Target, a DUF559 domain-containing protein from Robiginitomaculaceae: MDRQTKIKLAGKLRRTQSNAEAIFWREVRGRLLAGFKFRRQVPIDKYIADFVCESIKLIVELDGHQHADAEKADMARTDVLKSKGYHVIRFWNHEVYDNLDGVIAEVLRVLEVASNREI

Starting antibody Fv: VH: QVQLVQSGAEVKETGESLNISCKVSGNSSTYKDVSWVRQMPGNGLEWMGRIIPAVSVTNYRPSFQGHVTISADKSTSTAYLQWRSLKASDTAMYYCARPGPASDDPDDDIRSVIIWGQGTMVTVSS VL: EIVMTQSPLTLPVTPGAPASISCRSSQSLEDEDGINYLDWYLQKPGQSPQLLIYLASNRASGVPDRFSGSGSGTDFTLKISRVEAEDVGVYYCMQTLGHLDFGQGTRLEIK

In silico complex, binder last:
């Protein structure tokens, strides 16, 4: 998939994102989360990342799957993204619904570590 | 509409403790920074530090580290600035500040659009 | 910490004349999308700072169109096309890319 096609697909996916993704985006858009810049539905290699903070190479993925067959695909995806220099953290969609405080706290912790400075 | 309401003016003596407050009303989100800003008499504005109340993550300008404590109570949407032992040089106006909406949409907060409290004058005599 | 430097520090202006205030930052305030995280505030005597311009060039709600902001990277300018008596006060630039850092302030005075 060429770069222009990835960009167009990312635009379409942003328009159809899930409720959990909308909830998370509302908290990180516009540098609202501690001044860090997040983008959503970002093409990286052959994948579309849910959320990316490029300045510290962080990817945040929100997953609806809980089945074991998705686990192997998630590991392969993570390995490719790591090879591009990204740190990947994952949350289930139900965690966003049920424990948004915990999700945001963990994202902030990772941002602090990756930035080499307090956030 | 988001408003920041600060506690009233304080007149204190050197060595006393003090806790001043900033209550955020009108908006439910607690993941936004609440900053404290000092303005000494006749001087400009100085950022002191901030807290994200929902998760109690704080950052301080190094010159204020150890001299003040920033805290928050998530259940009351209130941030605090605290001194254990006031100095005469702590005489200043103190503002709290946090991101607010960029448009008429109450959910359209932008980090760069800062809403300020009315200020708390603190006077410390020796 | 980003050092913000304003000039001039005092600006006497004849009523109706234009005014211009410069702000420089010790590092770029421009992000990867070309957005500049620089705000302008007016603090009138005895009041809290009032937002005039956000993200370098956007006027806040209710701010007259005689106020305009421009610049990018490390150099920013606030202009007032025709100064009025109500414009008296101290003007601050403030960066929001990191935490908050302020210029020293520019006191606008009517002469």
């Amino acid at each position: 998939m060429d770069r222009q096609t990835k960009i167009k697909l990312a635009g379409k996916l942003r328009r159809t994102q899930s409720n959990a993704e909308a909830i998370f985006w509302r908290e990180v858009r516009g540098r609202l989360l501690a001044g860090f810049k997040f983008r959503r539905q970002v093409p990286i290699d052959k994948y579309i990342a849910d959320f990316v903070c490029e300045s510290i190479k962080l990817i945040v993925e929100l997953d609806g799957h809980q089945h074991a067959d998705a686990e192997k695909a998630d590991m392969a995806r993570t390995d490719v993204l790591k090879s591009k220099g990204y740190h990947v953290i994952r949350f289930w969609n139900h965690e966003v619904y049920d424990n948004l405080d915990g999700v945001i706290a963990e994202v902030l912790r990772v941002l602090e570590v990756a930035s080499n400075r307090e956030i | 509409q988001v408003q920041l309401v600060q506690s009233g003016a304080e007149v204190k003596e050197t060595g006393e403790s003090l806790n001043i407050s900033c209550k955020v009303s009108g908006n439910s989100s607690t993941y936004k920074d609440v900053s404290w800003v000092r303005q000494m008499p006749g001087n400009g504005l100085e950022w002191m530090g901030r807290i994200i109340p929902a998760v109690s993550v704080t950052n301080y300008r190094p010159s204020f580290q150890g001299h003040v404590t920033i805290s928050a109570d998530k259940s009351t949407s209130t941030a605090y600035l605290q001194w254990r032992s006031l100095k005469a040089s702590d005489t200043a106006m103190y503002y709290c500040a946090r991101p607010g909406p960029a448009s008429d949409d109450p959910d359209d907060d932008i980090r760069s659009v800062i809403i300020w409290g009315q200020g708390t004058m603190v006077t410390v005599s020796s | 910490e980003i050092v913000m430097t304003q000039s001039p520090l005092t600006l006497p202006v004849t009523p109706g004349a234009p005014a211009s205030i410069s702000c420089r930052s010790s590092q770029s305030l421009e992000d990867e999308d070309g957005i500049n995280y620089l705000d302008w505030y007016l603090q009138k005597p005895g009041q809290s700072p009032q937002l005039l311009i956000y993200l370098a060039s956007n006027r806040a709600s209710g701010v007259p169109d005689r106020f305009s902001g421009s610049g990018s990277g490390t150099d920013f300018t606030l202009k007032i096309s025709r100064v009025e008596a109500e414009d008296v006060g101290v003007y601050y630039c403030m960066q929001t890319l990191g935490h908050l850092d302020f210029g020293q302030g520019t006191r606008l005075e009517i002469k």

The site combined a helical surface (W25, R26, E27, L100, D101, I104, A105, L108 and E112), the loop residues R29 to A34 and K37, and the strand residue R39. Antibody residues below carry a VH or VL label and are numbered sequentially along each chain; unlabelled residues belong to the target. All structures and outcomes reflect a prediction model's view of the interface, not laboratory measurements.

## A lysine in CDR-H1

The edit VH K32->Y replaced a lysine that lay against L32. The variant was a better predicted binder than the starting design and became the reference. The tyrosine also packed on L32, while VH V57 lost touch with I119. An aromatic ring probably made a better partner for the leucine than a flexible, charged chain.

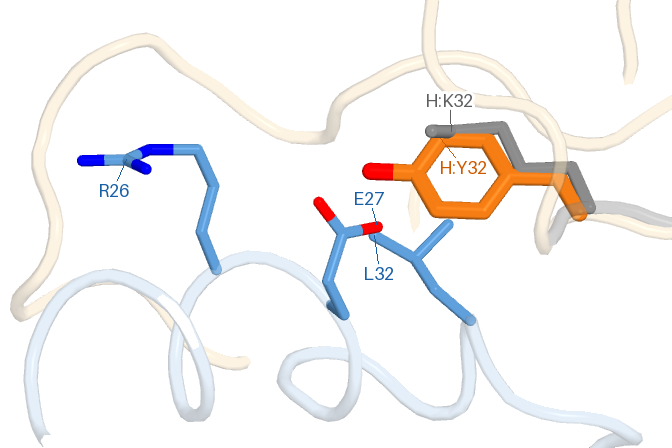
VH K32->Y near R26, E27 and L32, with the old side chain gray, the new one orange and target residues blue. Here and below, any dashes link polar atoms that lie close in one sampled model; the text counts only contacts that most of the models share.

## CDR-H3 and CDR-L1 together

In VH P106->R/VL D31->G, the proline had made a backbone hydrogen bond to W25 and the aspartate a salt bridge with R31. Predicted affinity was far lower, and the reference stood. Neither replacement held a steady contact, and VL D33 lost R39, although VH N59 reached I119 and VH D108 gained a backbone hydrogen bond to K37. Lost charge pairing or a loosened CDR-H3 could have been responsible.

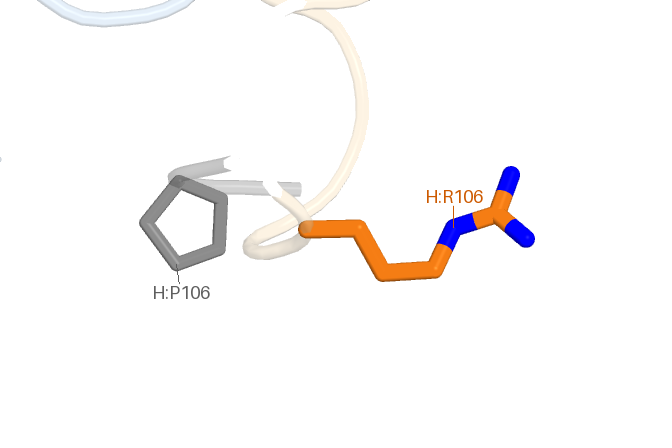
VH P106->R, with the old binder laid onto the new pose and no target residue close enough to draw.

## An arginine in CDR-H2

VH R50->Y changed a residue that only grazed A34. The edit was predicted to be damaging and was dropped. The tyrosine merely brushed I119, and such marginal contacts did not explain the loss.

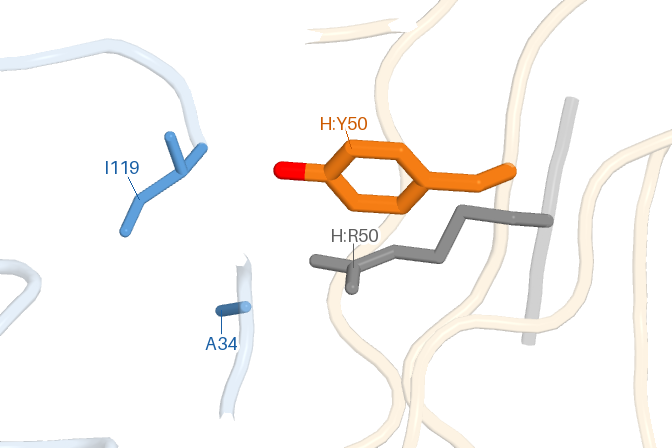
VH R50->Y with A34 and I119.

## Both first loops

VH Y32->L/VL D33->A removed the ring on L32 and an aspartate that paired with K37 and R39. This was a much poorer predicted binder, and neither edit was kept. The model could not place it on the target with confidence, so no new contacts could be read. Weakening hydrophobic and charged anchors together may have been the cause.

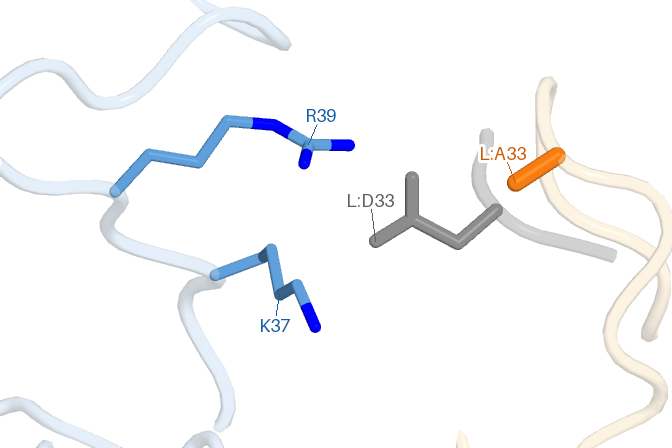
VL D33->A beside K37 and R39, with the variant laid onto the earlier design's pose.

## Methionine at VH 32

VH Y32->M altered the residue on L32 by itself. The edit was expected to reduce affinity, so the tyrosine stayed. Methionine still packed on L32, and VH D109 gained a salt bridge with K37. As lysine had also fared worse than tyrosine, the position seemed to favor a broad, rigid ring over a flexible chain.

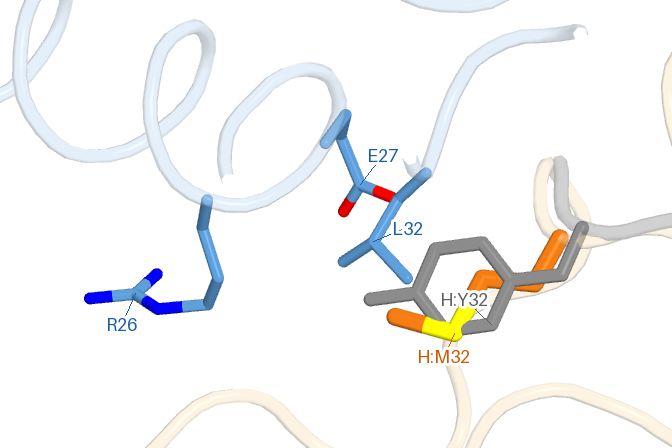
VH Y32->M with R26, E27 and L32.

## Tryptophan at VL 33

VL D33->W replaced the aspartate bridging K37 and R39. Predicted affinity was lower, and the edit was discarded. The indole packed against the same basic residues; elsewhere, VH Y32 met E27 and VH D109 formed a backbone hydrogen bond to K37. Packing apparently could not substitute for a complementary charge.

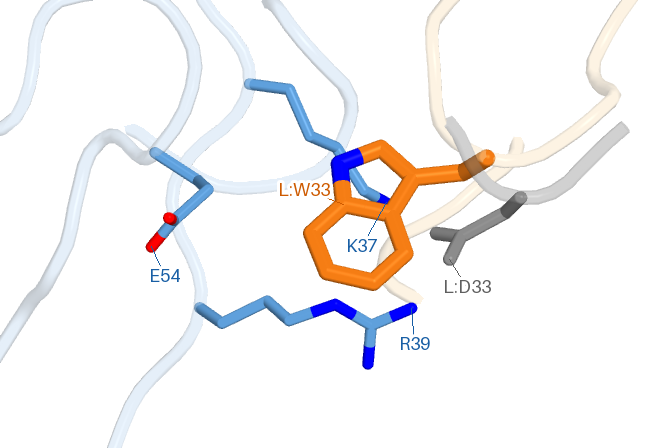
VL D33->W with K37, R39 and E54.

## CDR-H2 and CDR-L3 together

VH A54->L/VL G98->E changed an alanine that barely reached D101 and a glycine with no lasting target contact. The pair was predicted to be advantageous, and both edits entered the reference. The leucine packed on D101, I104 and A105, whereas the glutamate stayed clear of the target. VH A102 also met R29, and VH D109 paired with K37. Fuller coverage of the helix was a plausible reason, but neither edit was tested alone.

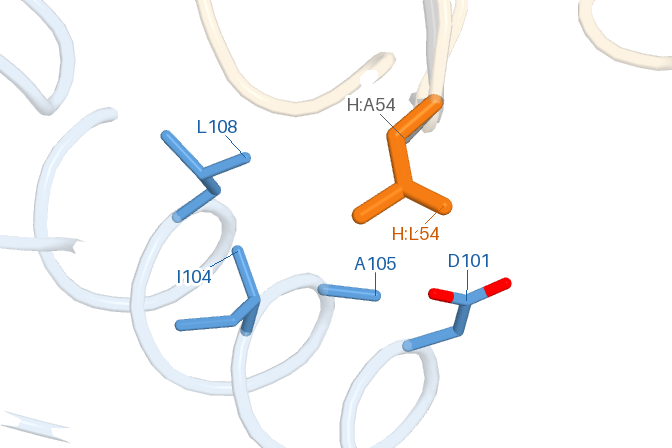
VH A54->L with D101, I104, A105 and L108, the old binder laid onto the new pose.

## Glutamate at VL 33

VL D33->E lengthened the acid that paired with K37 and R39. The edit was predicted to be tolerated, without a gain, and was not adopted. The salt bridges survived. Set beside the tryptophan variant, this suggested that negative charge mattered more than exact reach.

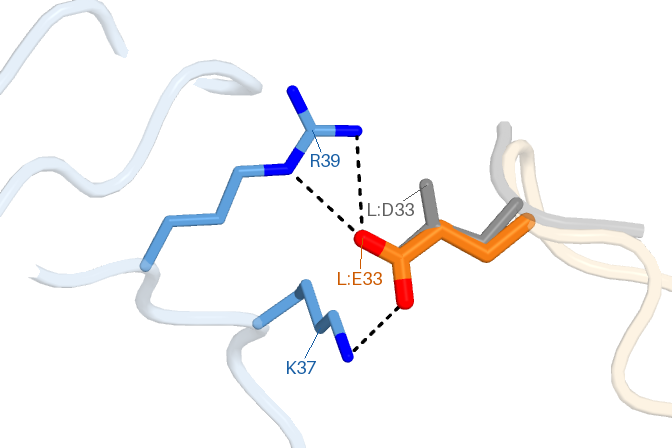
VL D33->E with K37 and R39.

## A glycine in CDR-H3

VH G100->S added a side chain where glycine had skimmed L32. The edit was expected to enhance affinity and was carried forward. Serine made equally little contact, but the neighboring VH P101 now packed on L32. Meanwhile VH A102 left R29, and the salt bridges from VH D109 to K37 and VL E32 to R31 disappeared. The benefit may have been indirect, with a less flexible backbone seating the loop against L32.

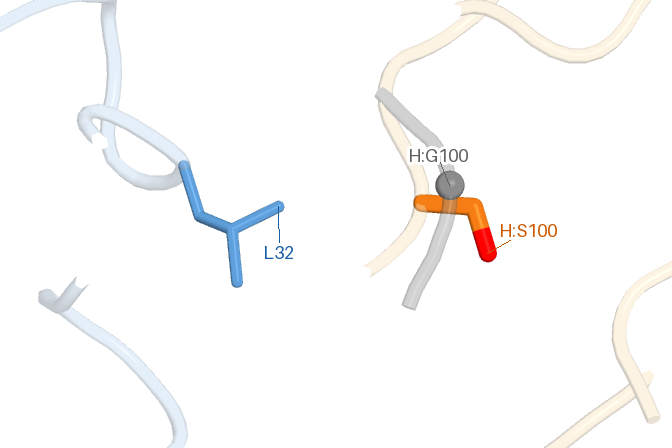
VH G100->S beside L32.

## Two positions in CDR-H3

VH D107->E/VH I110->V involved an aspartate without a steady partner and an isoleucine at the edge of G30. Predicted affinity was about the same, and the reference was retained. The glutamate found no partner either, and valine only brushed G30. These conservative edits probably lay too far out to matter.

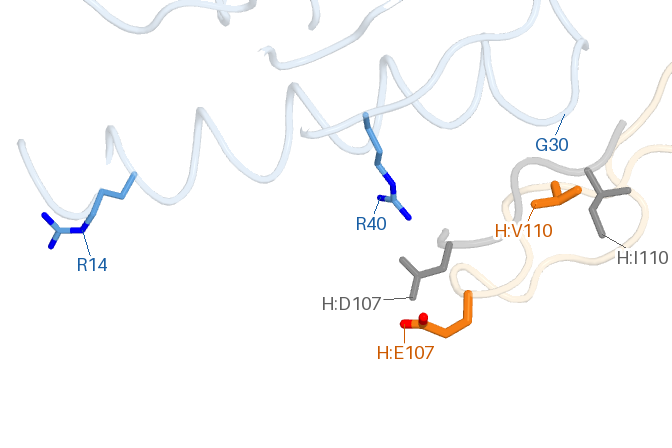
VH D107->E/VH I110->V with R14, G30 and R40.

## CDR-H2 and CDR-H3 together

VH L54->K/VH P106->Y replaced the leucine on D101, I104 and A105, and a proline that by then had no stable contact. The combination was predicted to be severely damaging and was set aside. Lysine formed a salt bridge with D101 but gave up I104 and A105, while the tyrosine made a backbone hydrogen bond to R40. Other contacts shifted too: VH D108 paired with R40, VH Y32 traded its hydrogen bond to E27 for one to the R26 backbone, and VH D109 left W25. The new polar contacts may not have repaid the lost hydrophobic packing, or the loop may have needed its proline.

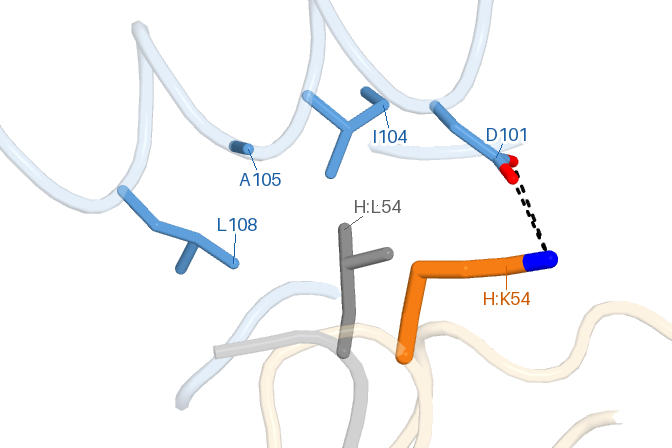
VH L54->K with D101, I104, A105 and L108.

## Leucine at VH 101

VH P101->L exchanged the proline resting on L32. Little change in affinity was predicted, so the proline remained. Leucine packed on R29 as well as L32, and VH Y32 gained a hydrogen bond to the E27 backbone. Either nonpolar side chain seemed sufficient to cover L32.

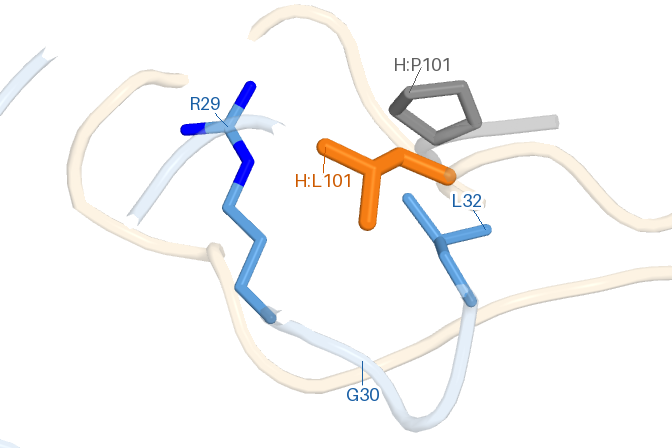
VH P101->L with R29, G30 and L32.

## Histidine at VH 110

VH I110->H substituted the isoleucine that grazed G30. The variant was a comparable predicted binder and was not taken further. Histidine hardly touched G30 either, which, like the valine result, pointed to a permissive position on the rim.

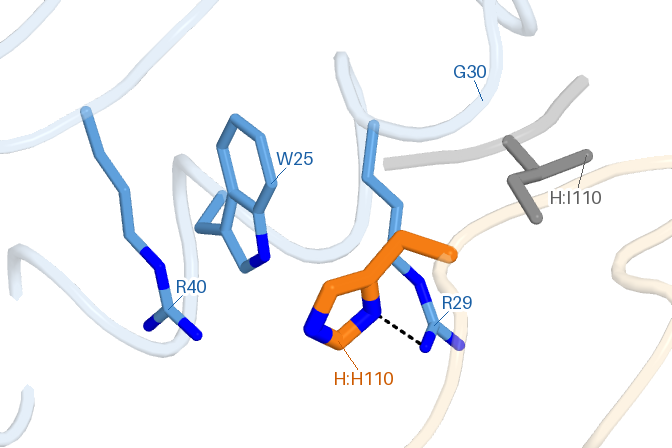
VH I110->H with W25, R29, G30 and R40, the old binder laid onto the new pose.

## Lysine at VH 50

VH R50->K replaced the arginine in faint contact with A34. Predicted affinity was essentially unchanged, and arginine was kept. Lysine hydrogen-bonded to the I119 backbone, VH I52 packed on I119, and VH N59 hydrogen-bonded to E118. Contacts with the target's tail apparently added little. Given the tyrosine result, this position may have preferred a slender, basic side chain.

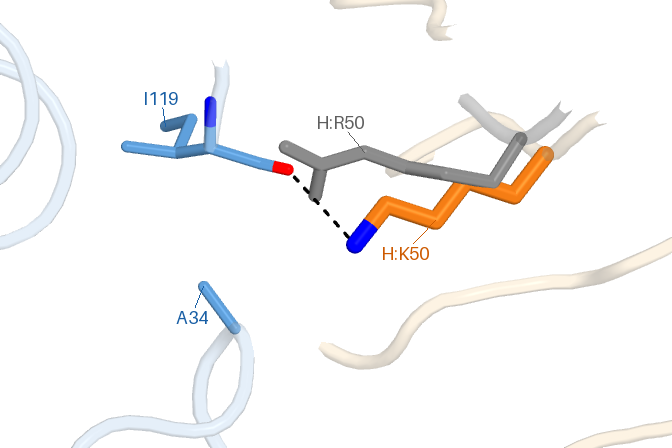
VH R50->K with A34 and I119.

## Leucine at VH 31

VH Y31->L removed a tyrosine that packed on E27, L100, D101 and I104 and hydrogen-bonded to both the side chain and backbone of D101. This was a poorer predicted binder, and the reference stood. Leucine retained E27 and I104 but lost L100 and D101, though VH S29 gained a hydrogen bond to E27. It probably lacked both the reach and the hydroxyl that this spot required.

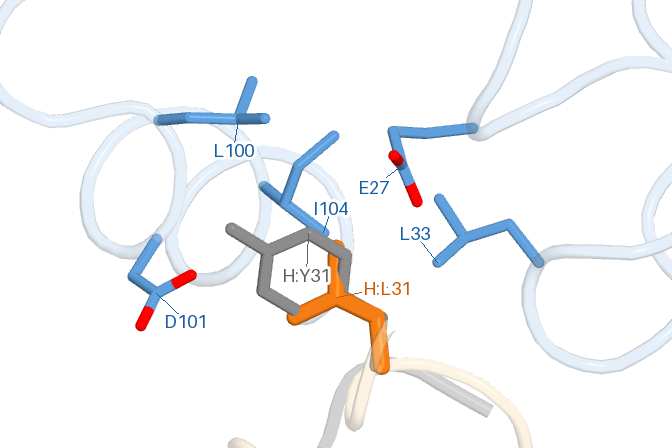
VH Y31->L with E27, L33, L100, D101 and I104.

## Valine at VH 31

VH Y31->V put a smaller residue in place of the same tyrosine, wedged among E27, L100, D101 and I104. The edit was expected to reduce affinity and was not kept. Valine touched only L33 and I104, and VH Y32 lost its hydrogen bond to E27, while the VH D109 backbone bonded to that of G30. Again, hydrophobic contact alone seemed unable to replace tyrosine's packing and hydrogen bonding.

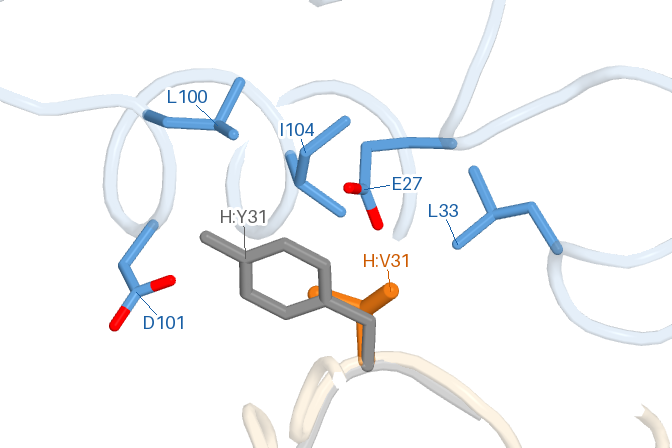
VH Y31->V with E27, L33, L100, D101 and I104.

## What the predictions favored

The best design carried VH K32->Y/VH A54->L/VH G100->S/VL G98->E. It was a far better predicted binder than the start, with a confidently modelled interface.

Final Fv: VH: QVQLVQSGAEVKETGESLNISCKVSGNSSTYYDVSWVRQMPGNGLEWMGRIIPLVSVTNYRPSFQGHVTISADKSTSTAYLQWRSLKASDTAMYYCARPSPASDDPDDDIRSVIIWGQGTMVTVSS VL: EIVMTQSPLTLPVTPGAPASISCRSSQSLEDEDGINYLDWYLQKPGQSPQLLIYLASNRASGVPDRFSGSGSGTDFTLKISRVEAEDVGVYYCMQTLEHLDFGQGTRLEIK

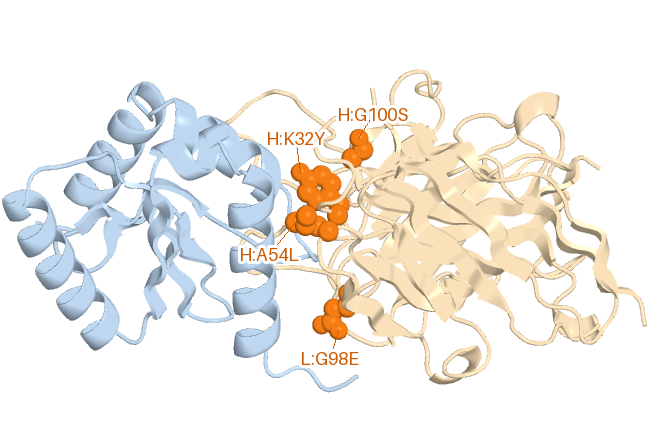
The whole final complex, with the target pale blue, the binder pale orange and side chains that differ from the start as orange spheres.

The predictions favored tyrosines at the center of the interface: VH Y31 packing between E27, L100 and I104 while hydrogen-bonding to D101, and VH Y32 covering L32 and L33 while hydrogen-bonding to E27. Nonpolar VH I52, VH L54 and VH V55 lay along I104, A105 and L108, although the leucine's contribution was never isolated. In CDR-H3, serine was preferred to glycine at VH 100, and proline or leucine at VH 101 covered L32. The basic patch of R31, K37 and R39 was met by acids at VL 31 to 33, with aspartate or glutamate serving at VL 33.

The predictions argued against aliphatic replacements for either central tyrosine, a neutral residue in place of the VL 33 acid, and tyrosine at VH 50. Lysine at VH 54, glycine at VL 31 and replacement of VH P106 also called for caution, though each appeared only in paired edits. Extra contacts at the rim or tail brought no predicted gain by themselves.